# A helical minibinder against a ribbon-helix-helix protein

The binder covers a largely helical face of a ribbon-helix-helix domain-containing protein. Nonpolar side chains run along the middle of this surface, with charged residues and the target's N-terminal segment at its edges. The binder itself has 65 residues and lays two helices across it.

Target sequence: MKSPVVKRSIVVAGHKTSVSLEEAFWNGMKEISGLRNMTLSELVGEIDGARQQGNLSSAIRLFVLDYFKSRAMAAIQPDKVPAQ

Starting binder: MLSERAREAIEAFRRAIRLFQEAAERVRESGSGEDAREELESFREIVEPFLEFMREFFRRLREAQ

Folding the sequences together gives this model.
């Protein structure tokens, strides 16, 4: 079953920005923001400020994918990932 | 018998695989045009790192068992 693409309006640095992501990516963003104790808008703002791509949706996809890649690696070798 | 850490690692790995598959499907659904080219370029940037991640994860999982 394919995840539907969901369009949301996000306020980033005082600007209303439209972001379209698959539901699985939105769920990942929601999980990450919760773990970091920040709002979804704050997390998107960090990604936008650090992005190297011209497309915010693509930057967010990369960020979420990288997060779960890192989490998987840390869980299998926790002694190589110092607490930060 | 999987340890708790190994089970968590496999769950996070499956999440990463699902997300990679969703990104690939987005490229296929984009069709043609300027938006499709941007989606393809974005996806190309993650393909080789993701394949390397898969190879390394399975290597480490094998060592952890």
């Amino acid at each position: 079953m394919k995840s539907p693409v969901v369009k949301r309006s996000i306020v980033v640095a005082g600007h209303k920005t439209s972001v379209s992501l698959e539901e699985a990516f939105w769920n990942g963003m929601k999980e990450i923001s919760g773990l970091r104790n920040m709002t979804l808008s704050e997390l998107v703002g960090e990604i936008d400020g650090a992005r190297q791509q011209g497309n915010l949706s693509s930057a967010i996809r990369l960020f979420v994918l990288d997060y779960f890649k890192s989490r998987a690696m840390a869980a299998i070798q926790p002694d190589k990932v110092p607490a930060q | 018998m999987l340890s708790e850490r190994a089970r968590e690692a496999i769950e996070a790995f499956r999440r990463a695989i699902r997300l990679f598959q969703e990104a690939a499907e987005r490229v296929r659904e984009s069709g043609s045009g300027e938006d499709a080219r941007e989606e393809l370029e974005s996806f190309r940037e993650i393909v080789e790192p993701f394949l390397e991640f898969m190879r390394e994860f399975f290597r480490r999982l094998r060592e952890a068992q």

Every structure and binding outcome here comes from computation, not experiment. Each round mutates the current lead, the best binder so far, and is compared with it.

## The nonpolar face

Round 1 changes alanine 6 to leucine and isoleucine 46 to leucine, a predicted gain that sets a new lead. Leu46 sits against target Leu62 and Leu65 as isoleucine did, perhaps with a better-fitting shape, while Leu6 grazes target Ile76. Either could be responsible.

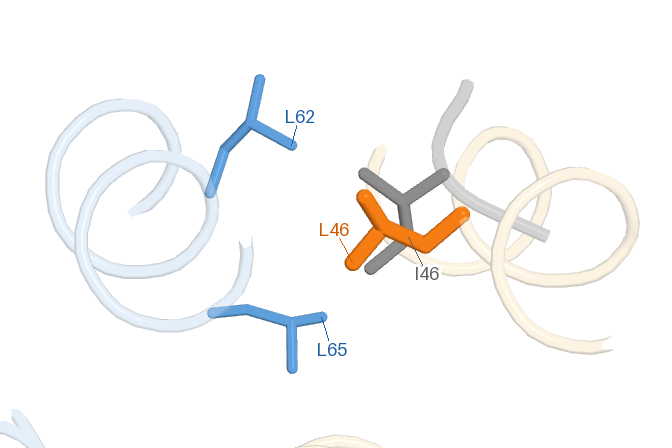
Isoleucine 46 to leucine beside target Leu62 and Leu65, with the old side chain gray, the new one orange and target residues blue. These views use one predicted model apiece and draw its polar contacts as dashes; the text goes by what most predictions agree on, which may be fewer bonds.

In round 2, alanine 9 to methionine, glutamate 38 to histidine and leucine 46 to isoleucine are expected to reduce affinity, and are dropped. Met9 trades target Ala75 for Ala72, Ile46 trades target Leu62 for Lys69, and His38 makes no stable contact. Binder Phe57 loses target Ala72 and Met73, possibly crowded by the methionine.

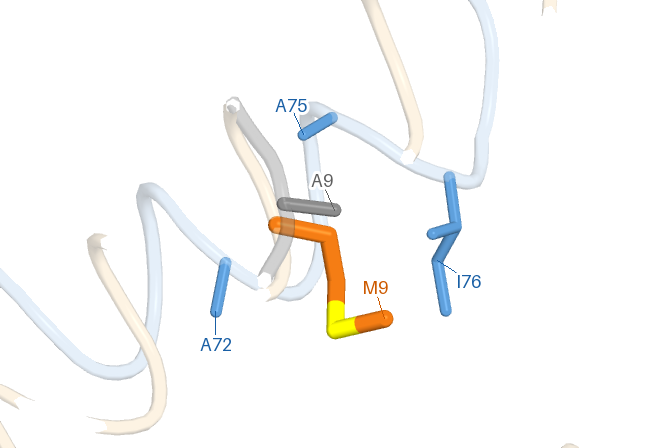
Alanine 9 to methionine near target Ala72, Ala75 and Ile76.

Round 3 pairs alanine 12 to glutamate with phenylalanine 57 to methionine. The predicted loss is large, and the lead stays. No reliable bound arrangement emerges. In the lead, both positions rest on target Ala72, where a charge or the removal of an aromatic ring could be costly.

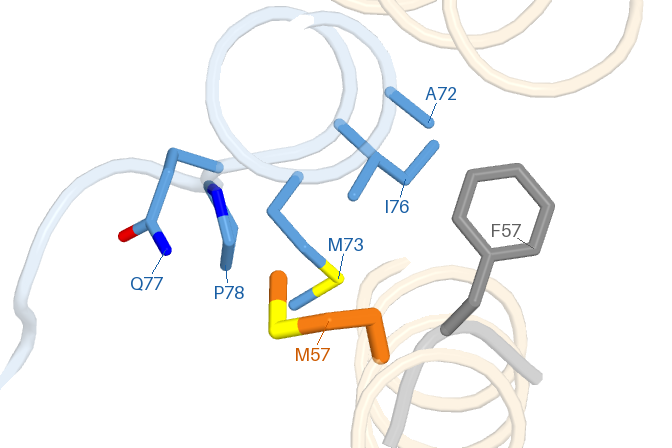
Phenylalanine 57 to methionine, overlaid on the lead's pose near target Ala72, Met73 and Ile76.

Phenylalanine 20 to histidine and glutamate 63 to arginine, in round 4, are predicted to be severely damaging and are discarded. The binder cannot be placed with confidence. Phe20 lay against target Leu65, where histidine's polarity may be unwelcome; Glu63 had no consistent partner.

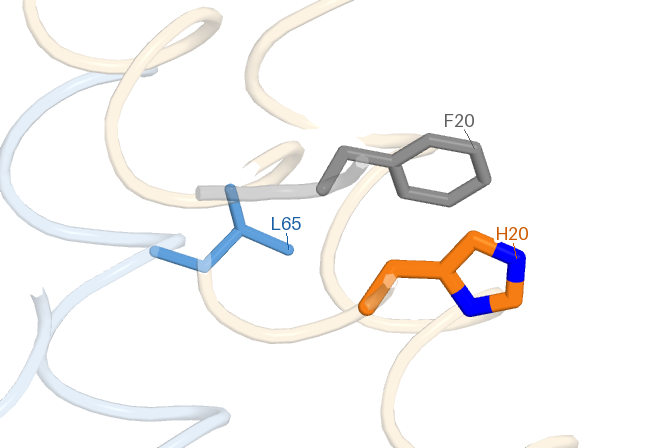
Phenylalanine 20 to histidine, overlaid on the lead's pose beside target Leu65.

## Around target Ser58 and Leu62

Round 5, serine 42 to aspartate with proline 49 to glutamate, is expected to enhance affinity and becomes the current lead. Asp42 turns a faint contact with target Ser58 into a hydrogen bond. Glu49 only brushes target Leu62 and Leu65, but removing proline may steady helix 2. Binder Glu22 also exchanges its hydrogen bond to target Ser3 for the backbone of target Glu23 and Ala24.

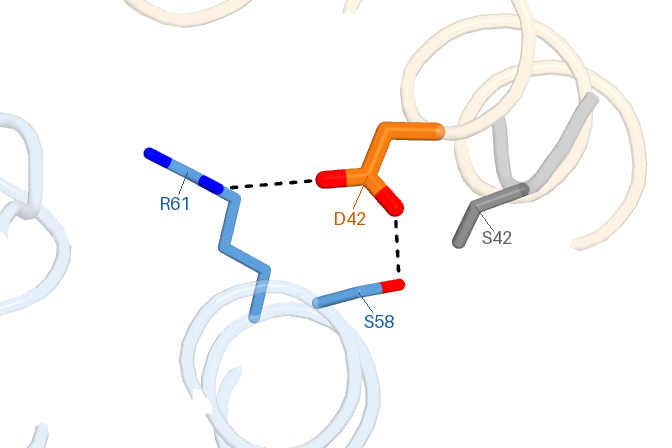
Serine 42 to aspartate near target Ser58 and Arg61.

Round 6 tries glutamate 8 to leucine and glutamate 29 to alanine. Predicted affinity holds level, so the lead is unchanged. Position 8 gives up a salt bridge to target Arg71, and position 29 its light touch on the target's N-terminus. Neither appears essential.

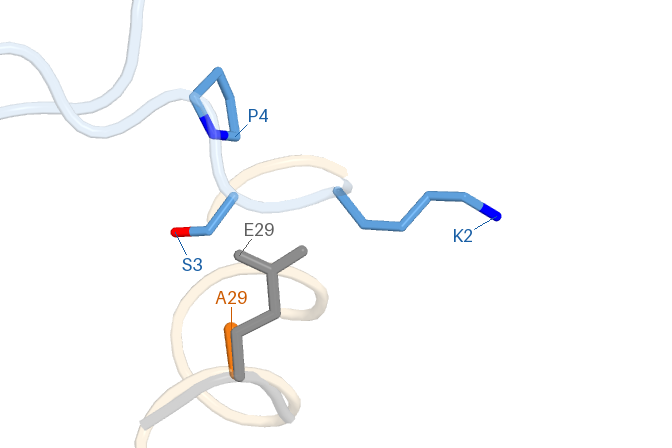
Glutamate 29 to alanine near target Lys2, Ser3 and Pro4.

Phenylalanine 20 to valine, glutamate 45 to isoleucine and leucine 61 to tyrosine give a better predicted binder in round 7, and all carry forward. Ile45 keeps glutamate's contact with target Leu62, position 20 is now off the interface with either residue, and Tyr61 meets target Ile76 more lightly than leucine did. These contacts do not explain the gain.

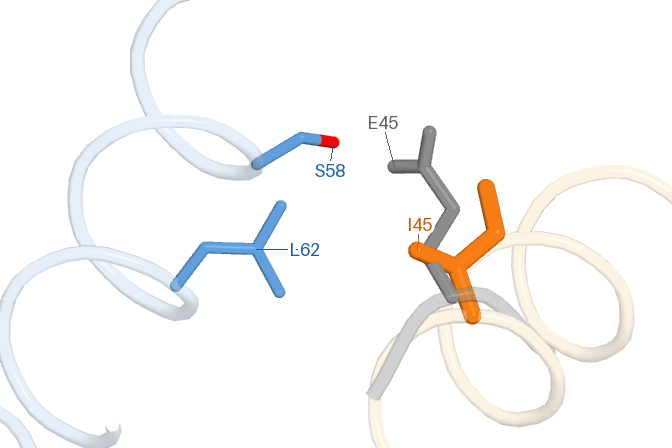
Glutamate 45 to isoleucine near target Ser58 and Leu62.

## From target Phe68 to Gln77

Round 8 brings alanine 12 to leucine, glutamine 21 to glutamate and isoleucine 45 to glutamate, a predicted loss that is not kept. Leu12 adds target Phe68 to alanine's partners, Arg71 and Ala72, but binder Phe57 loses Ala72, suggesting that the extra bulk disturbs nearby packing. Glu45 gains a hydrogen bond to target Gln53, and position 21 stays clear of the target.

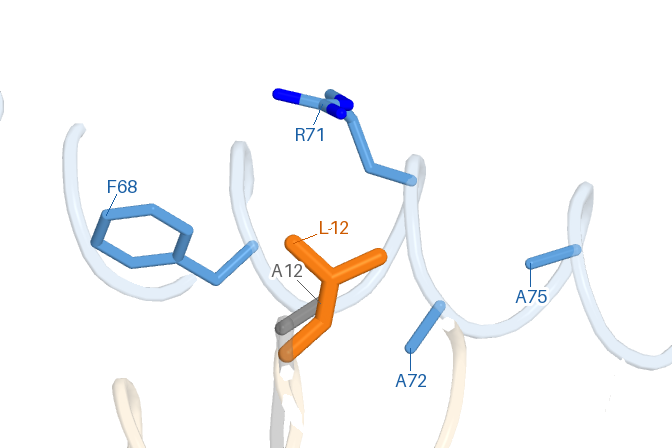
Alanine 12 to leucine among target Phe68, Arg71, Ala72 and Ala75.

With alanine 9 to glycine, alanine 12 to histidine and arginine 60 to alanine, round 9 yields a poorer predicted binder, and the lead stands. Gly9 loosens the packing on target Ala75 and Ile76 and may weaken the helix. His12 keeps alanine's partners, while Ala60 swaps target Met73 for Gln77.

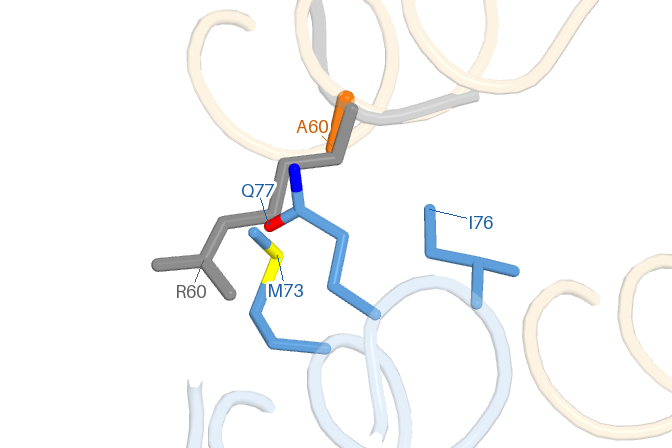
Arginine 60 to alanine near target Met73, Ile76 and Gln77.

Round 10 combines phenylalanine 43 to tyrosine, glutamate 56 to arginine and arginine 60 to alanine. The set is predicted to be tolerated but does not displace the lead. Tyr43 drifts from target Arg61, and Arg56 leaves target Met73 to sit near the like-charged Lys69. Ala60 behaves as before, which points to positions 9 and 12 for the previous loss.

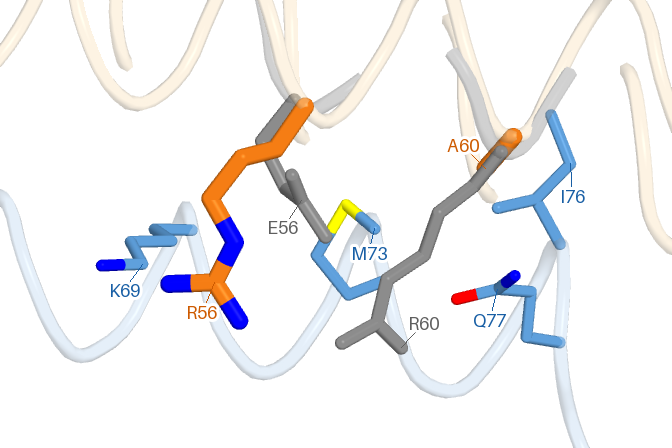
Arginine 60 to alanine and glutamate 56 to arginine near target Lys69, Met73, Ile76 and Gln77.

## Target Phe25 and the N-terminal edge

In round 11, leucine 19 to valine, alanine 23 to glutamine and tyrosine 61 to phenylalanine are expected to reduce affinity sharply, and are rejected. Leu19 spans target Ala24, Phe25, Val64, Leu65 and Phe68; the shorter valine reaches only Ala24 and Phe25, the likeliest cause. Gln23 settles against target Phe25 and Arg61, and Phe61 still just skims target Ile76.

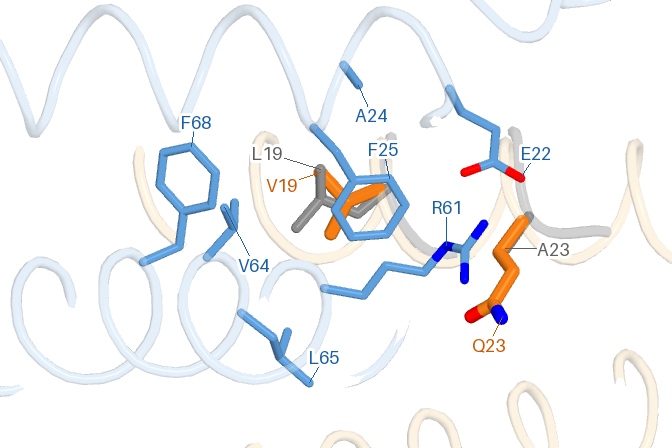
Leucine 19 to valine and alanine 23 to glutamine near target Ala24, Phe25, Arg61, Val64, Leu65 and Phe68.

Arginine 18 to methionine and alanine 23 to histidine leave predicted affinity about the same in round 12, and are not adopted. Position 18 remains marginal, beside target Ala24. His23 forms hydrogen bonds to target Glu22 and Arg61, perhaps offset by binder Leu46, Phe53 and Arg60 each losing some packing.

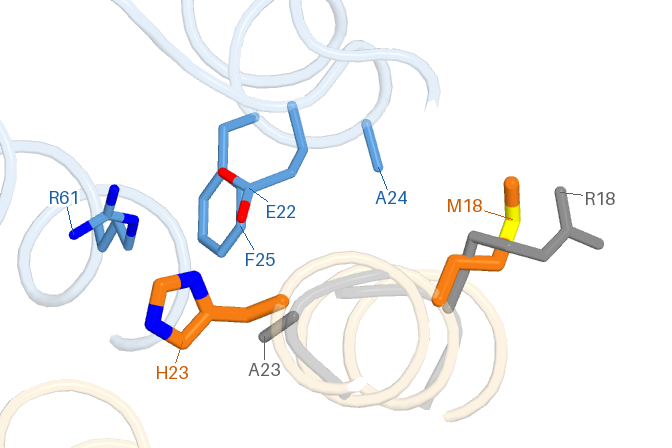
Alanine 23 to histidine and arginine 18 to methionine near target Glu22, Ala24, Phe25 and Arg61.

Round 13 introduces phenylalanine 13 to alanine, glutamate 29 to glutamine and glutamate 38 to glutamine. The combination is predicted to be advantageous and takes the lead. Ala13 loses a slight contact with target Ala72, Gln29 sits more loosely by target Ser3, and Gln38 has no steady partner. Binder Arg5 and Arg60 pick up target Pro78 and Gln77 respectively, but the contacts offer no clear cause.

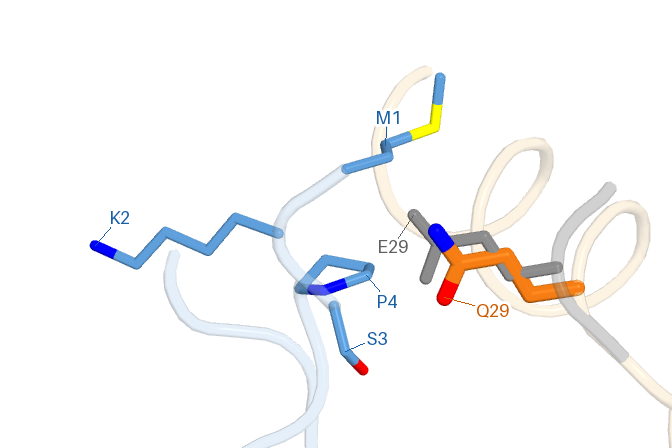
Glutamate 29 to glutamine near target Lys2, Ser3 and Pro4.

## Along the target's long helix and its margins

Round 14, phenylalanine 53 to tyrosine with alanine 64 to isoleucine, is a predicted loss and is set aside. Phe53 contacts target Phe68, Lys69, Ala72 and Met73, whereas tyrosine meets only Leu65 and Lys69. Its hydroxyl may suit that mostly nonpolar seat poorly. Ile64 reaches target Pro78.

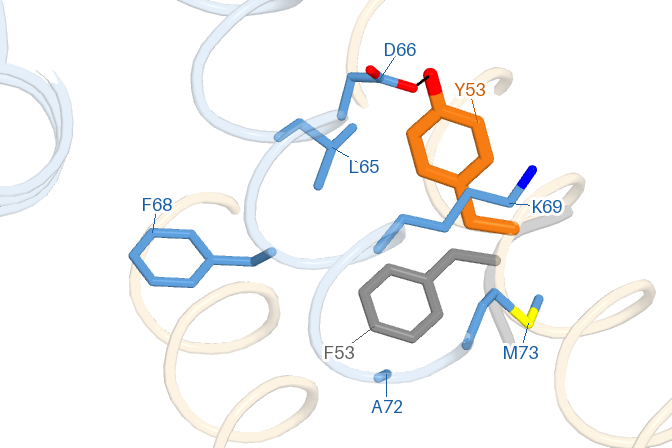
Phenylalanine 53 to tyrosine near target Leu65, Phe68, Lys69, Ala72 and Met73.

Leucine 2 to serine and isoleucine 45 to glutamate, in round 15, are predicted to be neutral, so the lead remains. Position 2 is off the interface, and either side chain at 45 lies on target Leu62. Glu45 therefore seems an unlikely cause of the loss in round 8.

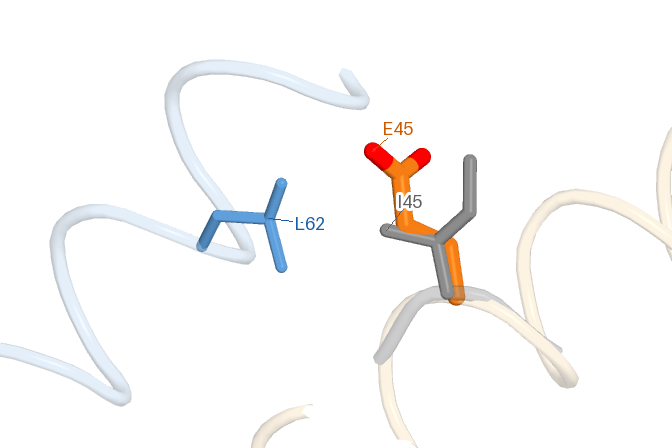
Isoleucine 45 to glutamate beside target Leu62.

Round 16 makes alanine 12 to leucine, glutamate 22 to alanine and glutamine 29 to alanine; this poorer predicted binder goes no further. Leu12 again reaches target Phe68, and Ala29 lets go of the target's N-terminus. Ala22 cannot make glutamate's hydrogen bonds to the backbone of target Glu23 and Ala24. Positions 12 and 22 are both plausible causes.

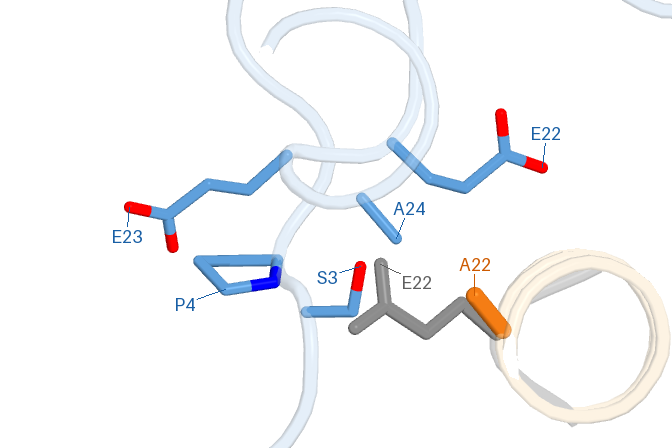
Binder glutamate 22 to alanine near target Pro4, Glu22, Glu23 and Ala24.

In round 17, leucine 19 to isoleucine and phenylalanine 50 to tyrosine bring a steep predicted loss and are not retained. Tyr50 stays on target Leu65, but Ile19 holds only target Phe25 and Val64, losing Ala24, Leu65 and Phe68. As with valine, branching close to the backbone seems to fit this site badly.

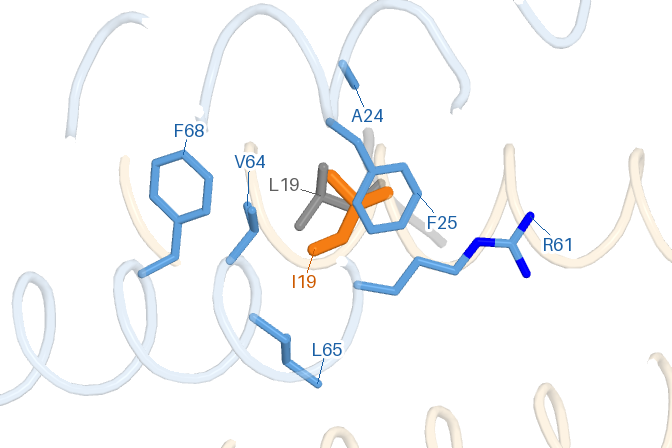
Leucine 19 to isoleucine among target Ala24, Phe25, Val64, Leu65 and Phe68.

Methionine 1 to valine and alanine 12 to leucine are predicted to be highly damaging in round 18, leaving the lead in place. Position 1 has no lasting target contact, so suspicion falls on Leu12, once more against target Phe68. Crowding is plausible, though the contacts do not explain the size of the loss.

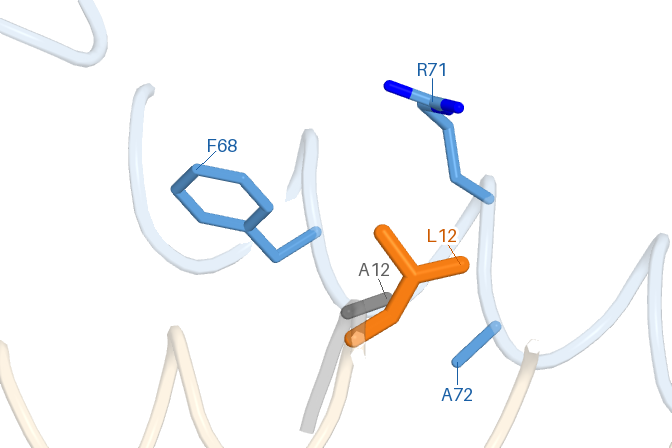
Alanine 12 to leucine beside target Phe68, Arg71 and Ala72.

Round 19 tests glutamate 63 to leucine and alanine 64 to isoleucine, which are predicted to be tolerated without overtaking the lead. A salt bridge to target Lys80 disappears while Ile64 firms up contact with target Ile76. This makes Tyr53 the likelier source of the loss in round 14.

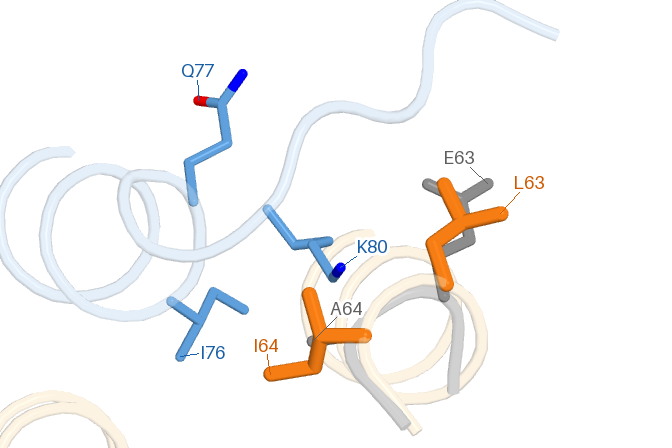
Alanine 64 to isoleucine and glutamate 63 to leucine near target Ile76, Gln77 and Lys80.

## The whole interface

The best design is the lead from round 13, which gathers the mutations of rounds 1, 5, 7 and 13. It is a far better predicted binder than the start, with a confidently modelled interface.

Final binder: MLSERLREAIEAARRAIRLVQEAAERVRQSGSGEDARQELEDFRILVEEFLEFMREFFRRYREAQ

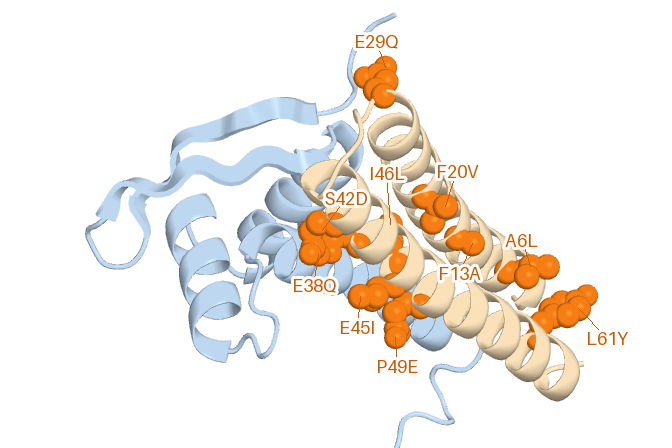
The final complex, with the target pale blue, the binder pale orange and side chains that differ from the start as orange spheres.

Because mutations always came in groups, preferences at single positions are inferences. The predictions favor a nonpolar core on the binder: Leu19 between target Phe25, Val64, Leu65 and Phe68, Leu46 on target Leu65, and Phe53 and Phe57 over the stretch from target Phe68 to Ile76. They favor alanine at binder positions 9 and 12, where helix 1 passes close to target Ala72.

At the rim, they favor hydrogen-bond acceptors, with binder Glu22 facing the backbone of target Glu23 and Ala24, and binder Asp42 facing target Ser58. Binder positions 8, 45, 60, 63 and 64 look permissive. The changes to avoid are valine or isoleucine at 19, bulk or charge at 12, glycine or methionine at 9, and probably tyrosine at 53.